Nanobody design against the putative N-acetyltransferase YjaB

The target is the putative N-acetyltransferase YjaB from Oscillospiraceae.

Target sequence: MIKPYTPDCQDRVMAIWLESTVQGHPFLPRAYWEKNFPVVRDQYLPSAETTLYVEDGKILGFLSLIDGTFIGALFVDPAHQGKGVGRALVEDAKGRYPQLTLAVYAQNTGAIGFYQRMGFQVVTEQPNEDSGLPELLMAWQREN

Starting nanobody, numbered sequentially rather than by an antibody scheme: EVQLVESGGGLVQAGGSLRLSCVASGIDIEYSRLAWYRQPPGNERDWVATILGVFTDYADSVKGRFTVSRDNAKNTLYLQMNSLEPEDTATYYCWDKRKFIWGQGTLVTVSS

Predicted structure:
């Protein structure tokens, strides 16, 4: 079931974010993500439009939209990956907005493959402003 | 040190136009995710427009009237505001999402 985020979910969402982002980015050290944890918790998450995937009272994943319809975060609890949680969250966002965009590290081939199966197309590649590593800009638009 | 400095605000009559500038230092705006926000008097900051690479996106309230762009040679972000309405009165900020850095803001006042 897809539900809106509420602040009482913060600890669980932050746990999913940290473990999933570390798993999806083996080319960056865990310490990189731990350094960013307070900024994500205190600034990013409160300012985003976040939806949750909930099953049997447990949050299994979340999607955050920021600065319009940009997917700033899509993360699934590592123990529950491969169950269609990510697809459900993205399909929910597609139902709400006529276009979605995102950036993903070029080395995160699993995420690239997932978004391509979800109908996103690679638009361009550029260095990430913070890490310097290559990232892909991807977009999806609803057909008329 | 990363800094964003807005300018170009002022008083304008309804129906008029202004162009805001945000000069960046310490970052390369070509590869930055940059946005314009505005804070109407006594209200929260509202998202206005975003540019990342070739992507641009706009709040519904400004679509067709506002255009975000950048000049990479000058390391400057622009917001062209046309057909201004009194409801556009606000302090306008540029923001670098990844660095979590705000400019100091520039005030736009639209009179009827």
């Amino acid at each position: 079931m897809i539900k809106p985020y509420t602040p009482d979910c913060q600890d669980r969402v932050m746990a999913i974010w940290l473990e999933s982002t570390v798993q999806g980015h083996p080319f960056l050290p865990r310490a990189y993500w731990e350094k960013n944890f307070p900024v994500v918790r205190d600034q990013y998450l409160p300012s985003a439009e976040t939806t949750l995937y909930v099953e049997d009272g447990k949050i299994l994943g979340f999607l955050s939209l920021i600065d319009g319809t940009f997917i700033g975060a899509l993360f699934v609890d590592p123990a529950h990956q491969g169950k269609g949680v990510g697809r459900a969250l993205v399909e929910d966002a597609k139902g709400r907005y006529p276009q979605l965009t995102l950036a993903v590290y070029a080395q995160n081939t699993g995420a690239i493959g997932f978004y391509q199966r979800m109908g996103f197309q690679v638009v361009t590649e550029q260095p990430n402003e913070d890490s310097g590593l290559p990232e892909l800009l991807m977009a999806w638009q609803r057909e008329n | 040190e990363v800094q964003l400095v807005e300018s170009g605000g002022g008083l304008v009559q309804a129906g008029g136009s202004l162009r805001l500038s945000c000069v960046a230092s310490g970052i390369d705006i070509e590869y930055s995710r940059l946005a314009w926000y505005r804070q109407p008097p006594g209200n929260e900051r509202d998202w206005v427009a975003t540019i990342l690479g070739v992507f641009t996106d706009y709040a519904d309230s400004v679509k067709g009237r506002f255009t975000v762009s950048r000049d990479n040679a000058k390391n400057t972000l622009y917001l062209q505001m046309n057909s201004l309405e009194p409801e556009d009165t606000a302090t306008y900020y540029c923001w670098d999402k990844r660095k979590f850095i705000w400019g100091q803001g520039t005030l736009v006042t639209v009179s009827s």

Every structure and outcome described here is a model's prediction, not an experimental measurement.

The first variant combines F55L and D57F in the binder's CDR2. F55 lies against target T101, V123, L137, M138 and A139, while D57 hydrogen-bonds to the side chain and backbone of target T69. The variant is predicted to leave the binder less able to bind, so the starting design remains the running best. No reliable pose emerges. Phenylalanine cannot make the aspartate's hydrogen bonds, which is a plausible cost, but the two replacements are not separated.

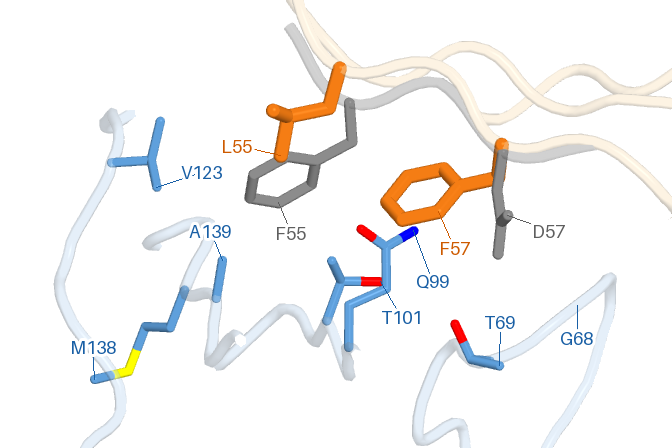
F55L and D57F laid onto the earlier pose, with old side chains gray, new ones orange and target residues, including T69, T101 and V123, blue. In every panel, a dashed line is a polar contact in that particular model; the text follows the consensus of the predictions, so the two can differ.

Y31W in CDR1 comes with K99R in CDR3. Y31 rests on target Q126 and P127, with a backbone hydrogen bond to Q126; K99 touches target E129 and forms a salt bridge with D130. If tested, the pair should come out behind the running best, and it is dropped. The variant cannot be placed with confidence, so contacts do not show which replacement is responsible.

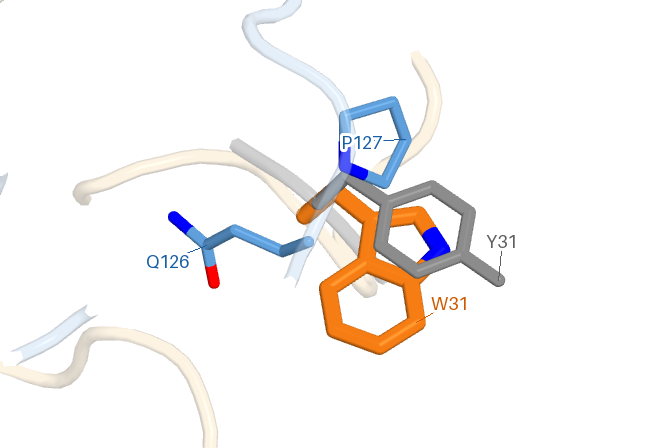
Y31W beside target Q126 and P127.

K97L replaces a CDR3 lysine that lies against target Y44 and I66. Introduced into this binder, it is predicted to improve binding and is carried forward. L97 keeps both neighbors and adds a backbone hydrogen bond to Y44. This aromatic and aliphatic patch probably suits leucine because it can be covered without partly burying a charge.

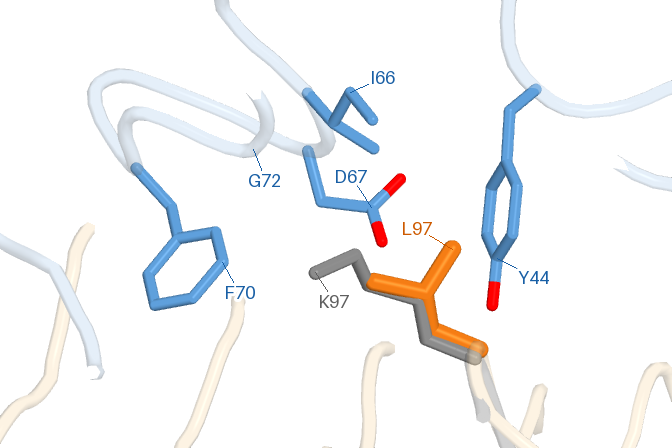
K97L with target Y44, I66, D67 and F70.

L52H and G53N change adjacent CDR2 positions. L52 contacts target F70 and L137, while G53 only grazes Q126 and L137. Together they are expected to make the binder stick more tightly, and both join the running best. H52 keeps the leucine's partners, and N53 hydrogen-bonds to Q126 and rests on L137. These added contacts may outweigh losses elsewhere, including binder R33's hydrogen bond to the target I66 backbone, though neither replacement can take sole credit.

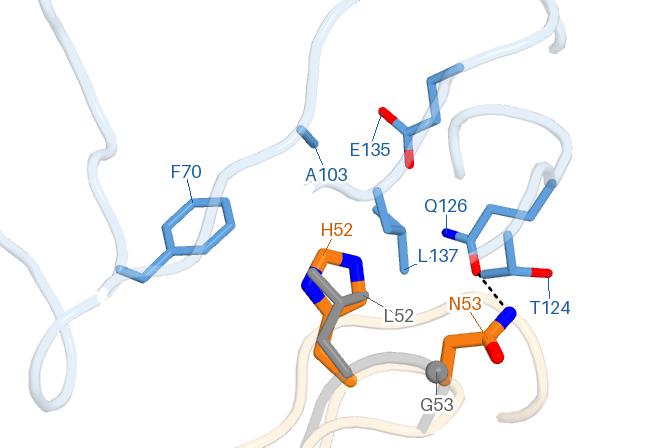
L52H and G53N near target F70, Q126 and L137.

W95Y and D96R sit at the start of CDR3. W95 scarcely reaches target D67, and D96 lies near the like charge of target E129. Their computed effect on binding is strongly detrimental, and neither is kept. Y95 remains marginal, while R96 gains a salt bridge with E129. However, binder L97 loses its backbone hydrogen bond to target Y44, suggesting that disturbing the loop costs more than the new charge pair returns.

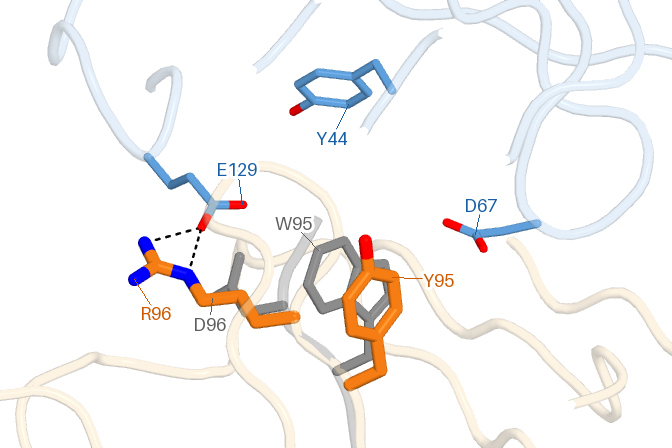
W95Y and D96R with target Y44, D67 and E129.

Y31G removes the binder ring that lies on target Q126 and P127, and F55Y adds a hydroxyl to the ring over target T101, V123, L137 and A139. This variant is predicted to leave the binder far less able to bind, so the running best stands. It has no dependable pose. Glycine may loosen CDR1, or the hydroxyl may fit poorly on a largely nonpolar patch.

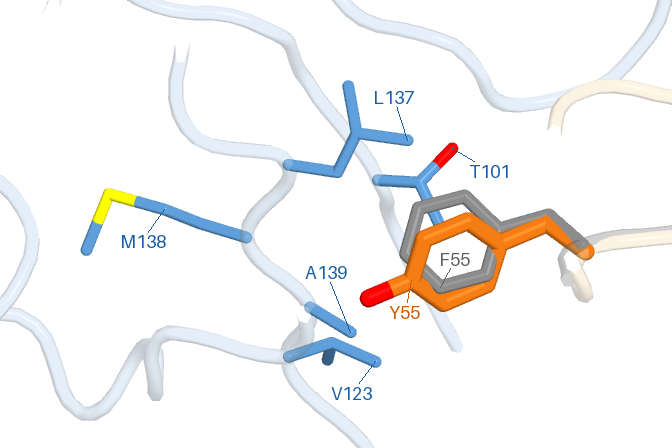
F55Y laid onto the earlier pose, near target T101, V123, L137 and A139.

D28N is paired with K99R. D28, in CDR1, has no steady target contact, while K99 touches target E129 and pairs with D130. In a test, this variant is expected to come out ahead of the running best, and it takes over that role. N28 still has no steady partner, and R99 forms a salt bridge with E129. Binder D96 is no longer close to that glutamate, and binder R33, A35 and L97 gain contacts with target I66, D67 and S47, respectively. A better charge match to this acidic surface may explain the gain. K99R also appeared in the setback with Y31W, so its companion or the surrounding sequence matters.

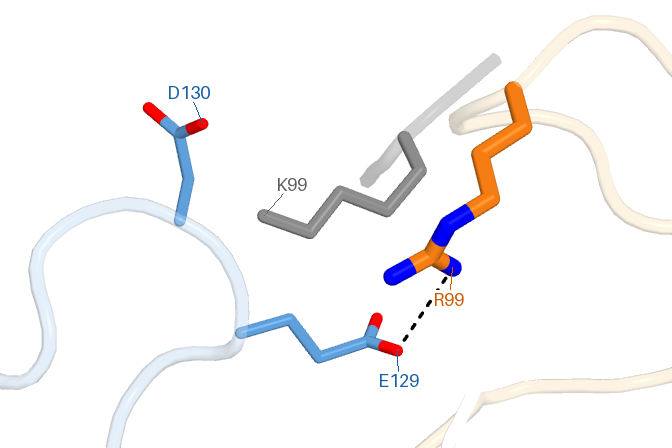
K99R beside target E129 and D130.

F55S, made alone, replaces the binder ring covering target T101, V123, L137, M138 and A139. In the model it severely impairs binding, and it is discarded. No convincing pose is found. Serine is probably too small and polar to cover this patch on the target's strands.

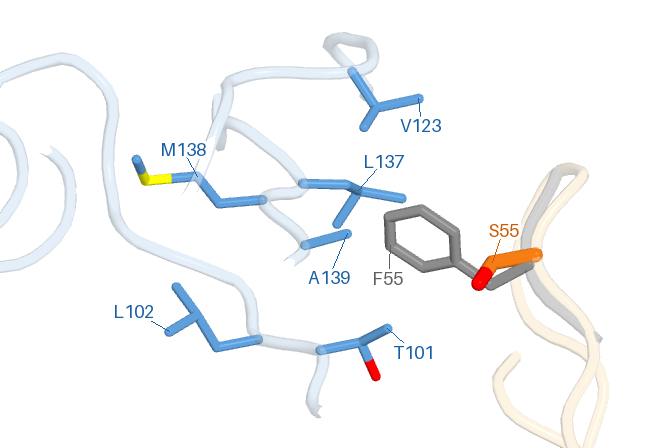
F55S laid onto the earlier pose, with target T101, V123, L137 and M138.

T56I in CDR2 accompanies F100Y in CDR3. T56 only brushes target Q99, and F100 now leans on target Q43. Put simply, the pair is predicted to make the binder stick much less tightly, and it is not kept. I56 has no steady contact, while Y100 reaches target V39, Q43 and Y44. Meanwhile binder D57 loses its hydrogen bond to the target T69 backbone, and binder D96 again approaches target E129. These changes may outweigh the tyrosine's broader contact.

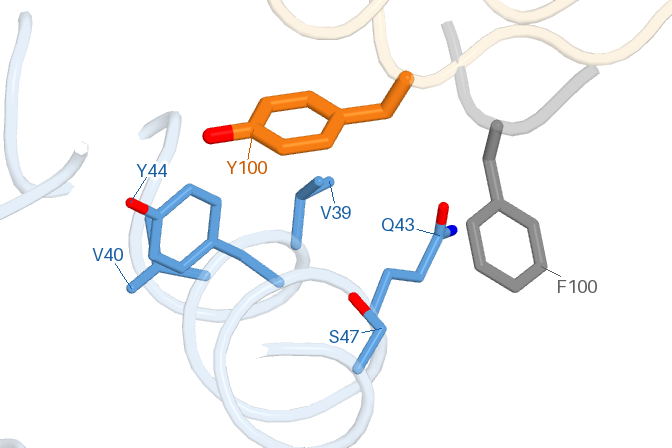
F100Y with target V39, Q43 and Y44.

F55L and F100L exchange two binder phenylalanines for leucines, one on the target patch around V123 and L137 and the other against target Q43. The predicted effect on binding is favorable, and both are carried forward. L55 holds T101, V123 and L137 while giving up M138 and A139, and L100 stays on Q43. Binder N53 gains contact with target T124, and binder R98 gains a backbone hydrogen bond to target Y44. The smaller nonpolar side chains may let the loops settle better. Leucine is evidently acceptable at 55 here, which casts suspicion on D57F in the first variant.

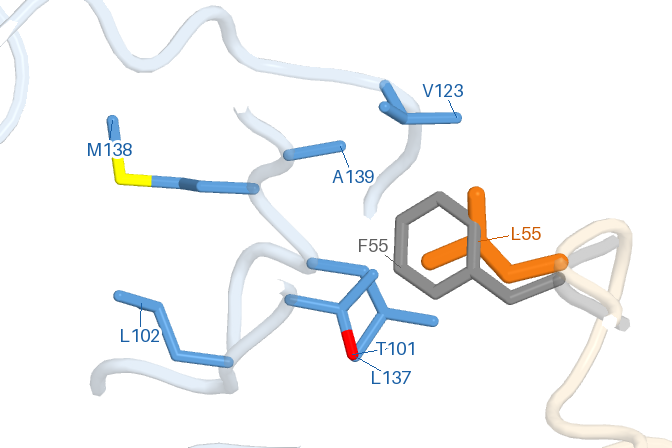
F55L against target T101, V123 and L137.

A35R and R98N are made together. Binder A35 touches target D67, while R98 forms a salt bridge with target E129 and its backbone hydrogen bond with Y44. If tested, the variant should fall far behind the running best, which is retained. R35 forms a salt bridge with D67, but N98 keeps only a hydrogen bond to E129, and binder W47 and T50 lose their hydrogen bonds to the D67 backbone. Crowding around D67 and loss of the charge at 98 could both contribute.

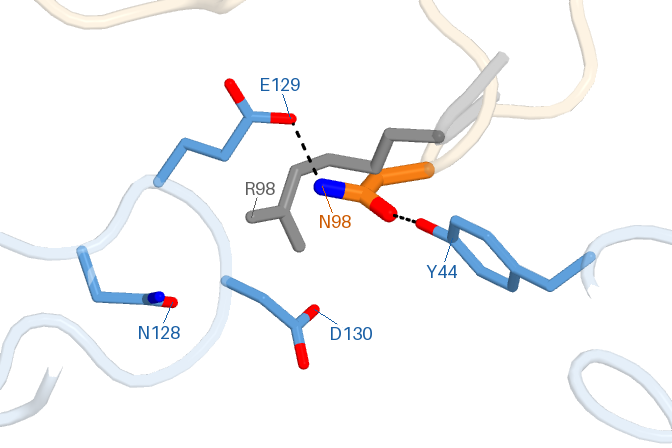
R98N near target Y44, E129 and D130.

S32K and N53L alter two binder hydrogen-bonding residues. S32 bonds to target E129, and N53 bonds to target Q126 while touching T124 and L137. Introduced together, they are predicted to impair binding greatly, and both are dropped. K32 forms a salt bridge with E129. L53 retains the packing but loses the hydrogen bond, and binder Y31 comes away from target Q126 and P127. The new charge pair apparently cannot make up for the losses around Q126.

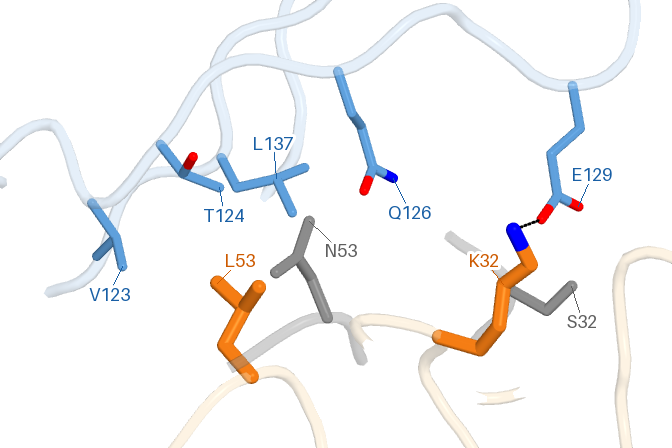
S32K and N53L with target T124, Q126, E129 and L137.

R33K changes a CDR1 arginine that lies against target I66 and F70 and forms a salt bridge with D67. This is expected to make the binder stick far less tightly, so the arginine stays. The model cannot settle on a pose. Since lysine preserves the charge, the site probably depends on arginine's reach and its flat, hydrogen-bonding guanidinium group.

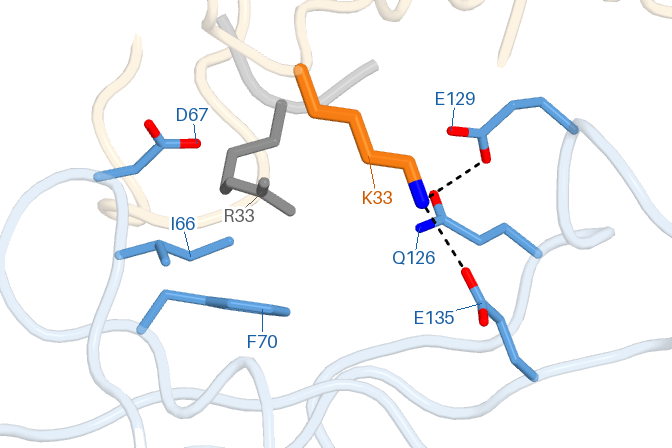
R33K beside target I66, D67 and F70.

R98N is now made alone, replacing the binder arginine that engages target E129 and Y44. Its computed effect on binding is strongly detrimental, and the running best is unchanged. The binder adopts a different pose, with N98 hydrogen-bonding to target D67, touching F70 and making a backbone hydrogen bond to T101. R98 thus seems to help set the binder's orientation, and its loss could be enough to explain the earlier result with A35R.

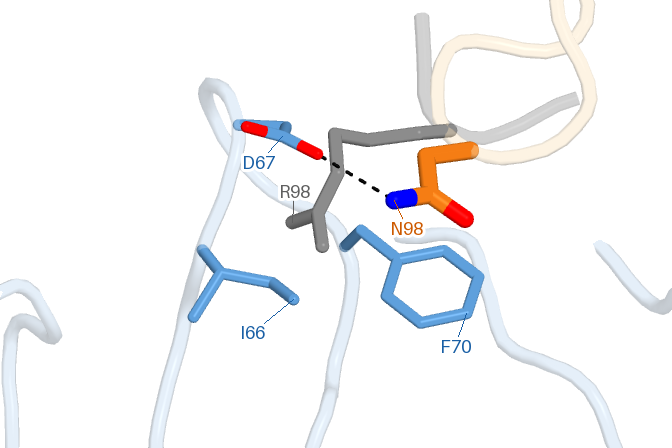
R98N with the old binder laid onto the new pose, near target I66, D67 and F70.

A35M enlarges the binder residue against target D67, while N53A shortens the one that bonds to target Q126 and touches T124 and L137. The variant is predicted to leave the binder much less able to bind and is set aside. With no trustworthy pose, the cause is uncertain, although crowding at 35 and loss of the amide at 53 both fit earlier results.

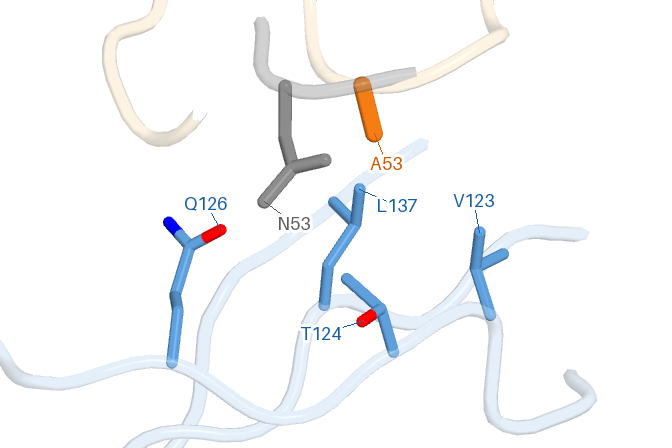
N53A with target T124, Q126 and L137.

The best design overall carries D28N, L52H, G53N, F55L, K97L, K99R and F100L. It is predicted to bind far better than the starting nanobody, and its interface is modelled with confidence.

Final sequence: EVQLVESGGGLVQAGGSLRLSCVASGINIEYSRLAWYRQPPGNERDWVATIHNVLTDYADSVKGRFTVSRDNAKNTLYLQMNSLEPEDTATYYCWDLRRLIWGQGTLVTVSS

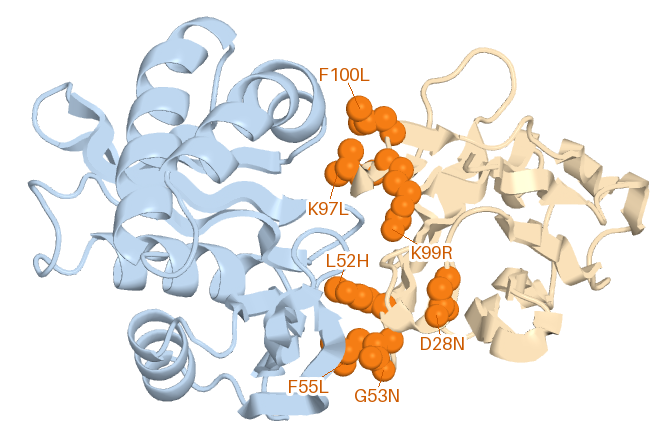
The whole final complex, with the target pale blue, the binder pale orange and the side chains that differ from the start as orange spheres.

The predictions favor a binder that meets the target's acidic loops with well-placed arginines: R33 at target D67, and R98 and R99 at target E129. The evidence is strongest for R33 and R98, where lone replacements by lysine and asparagine, respectively, are very costly. Around them, the favored design keeps hydrogen bonds from binder Y37, W47 and T50 to target D67, from D57 to target T69, from S32 to target E129, and from Y31 and N53 to target Q126.

On the less polar patches, the predictions favor leucine at binder 97 against target Y44 and I66, and a substantial nonpolar side chain, leucine or phenylalanine, at binder 55 over target T101, V123 and L137. Binder H52 against target F70 and L137, and L100 against target Q43, also fit, though each is supported only as part of a pair.

The predictions argue against a small polar residue at binder 55 and, less certainly, against bulk at 35 or giving up Y31, N53 or D57. They also discourage adding positive charge wherever an acid is within reach: the variants with new salt bridges from binder 32, 35 or 96 all lose existing hydrogen bonds and are predicted to bind far worse.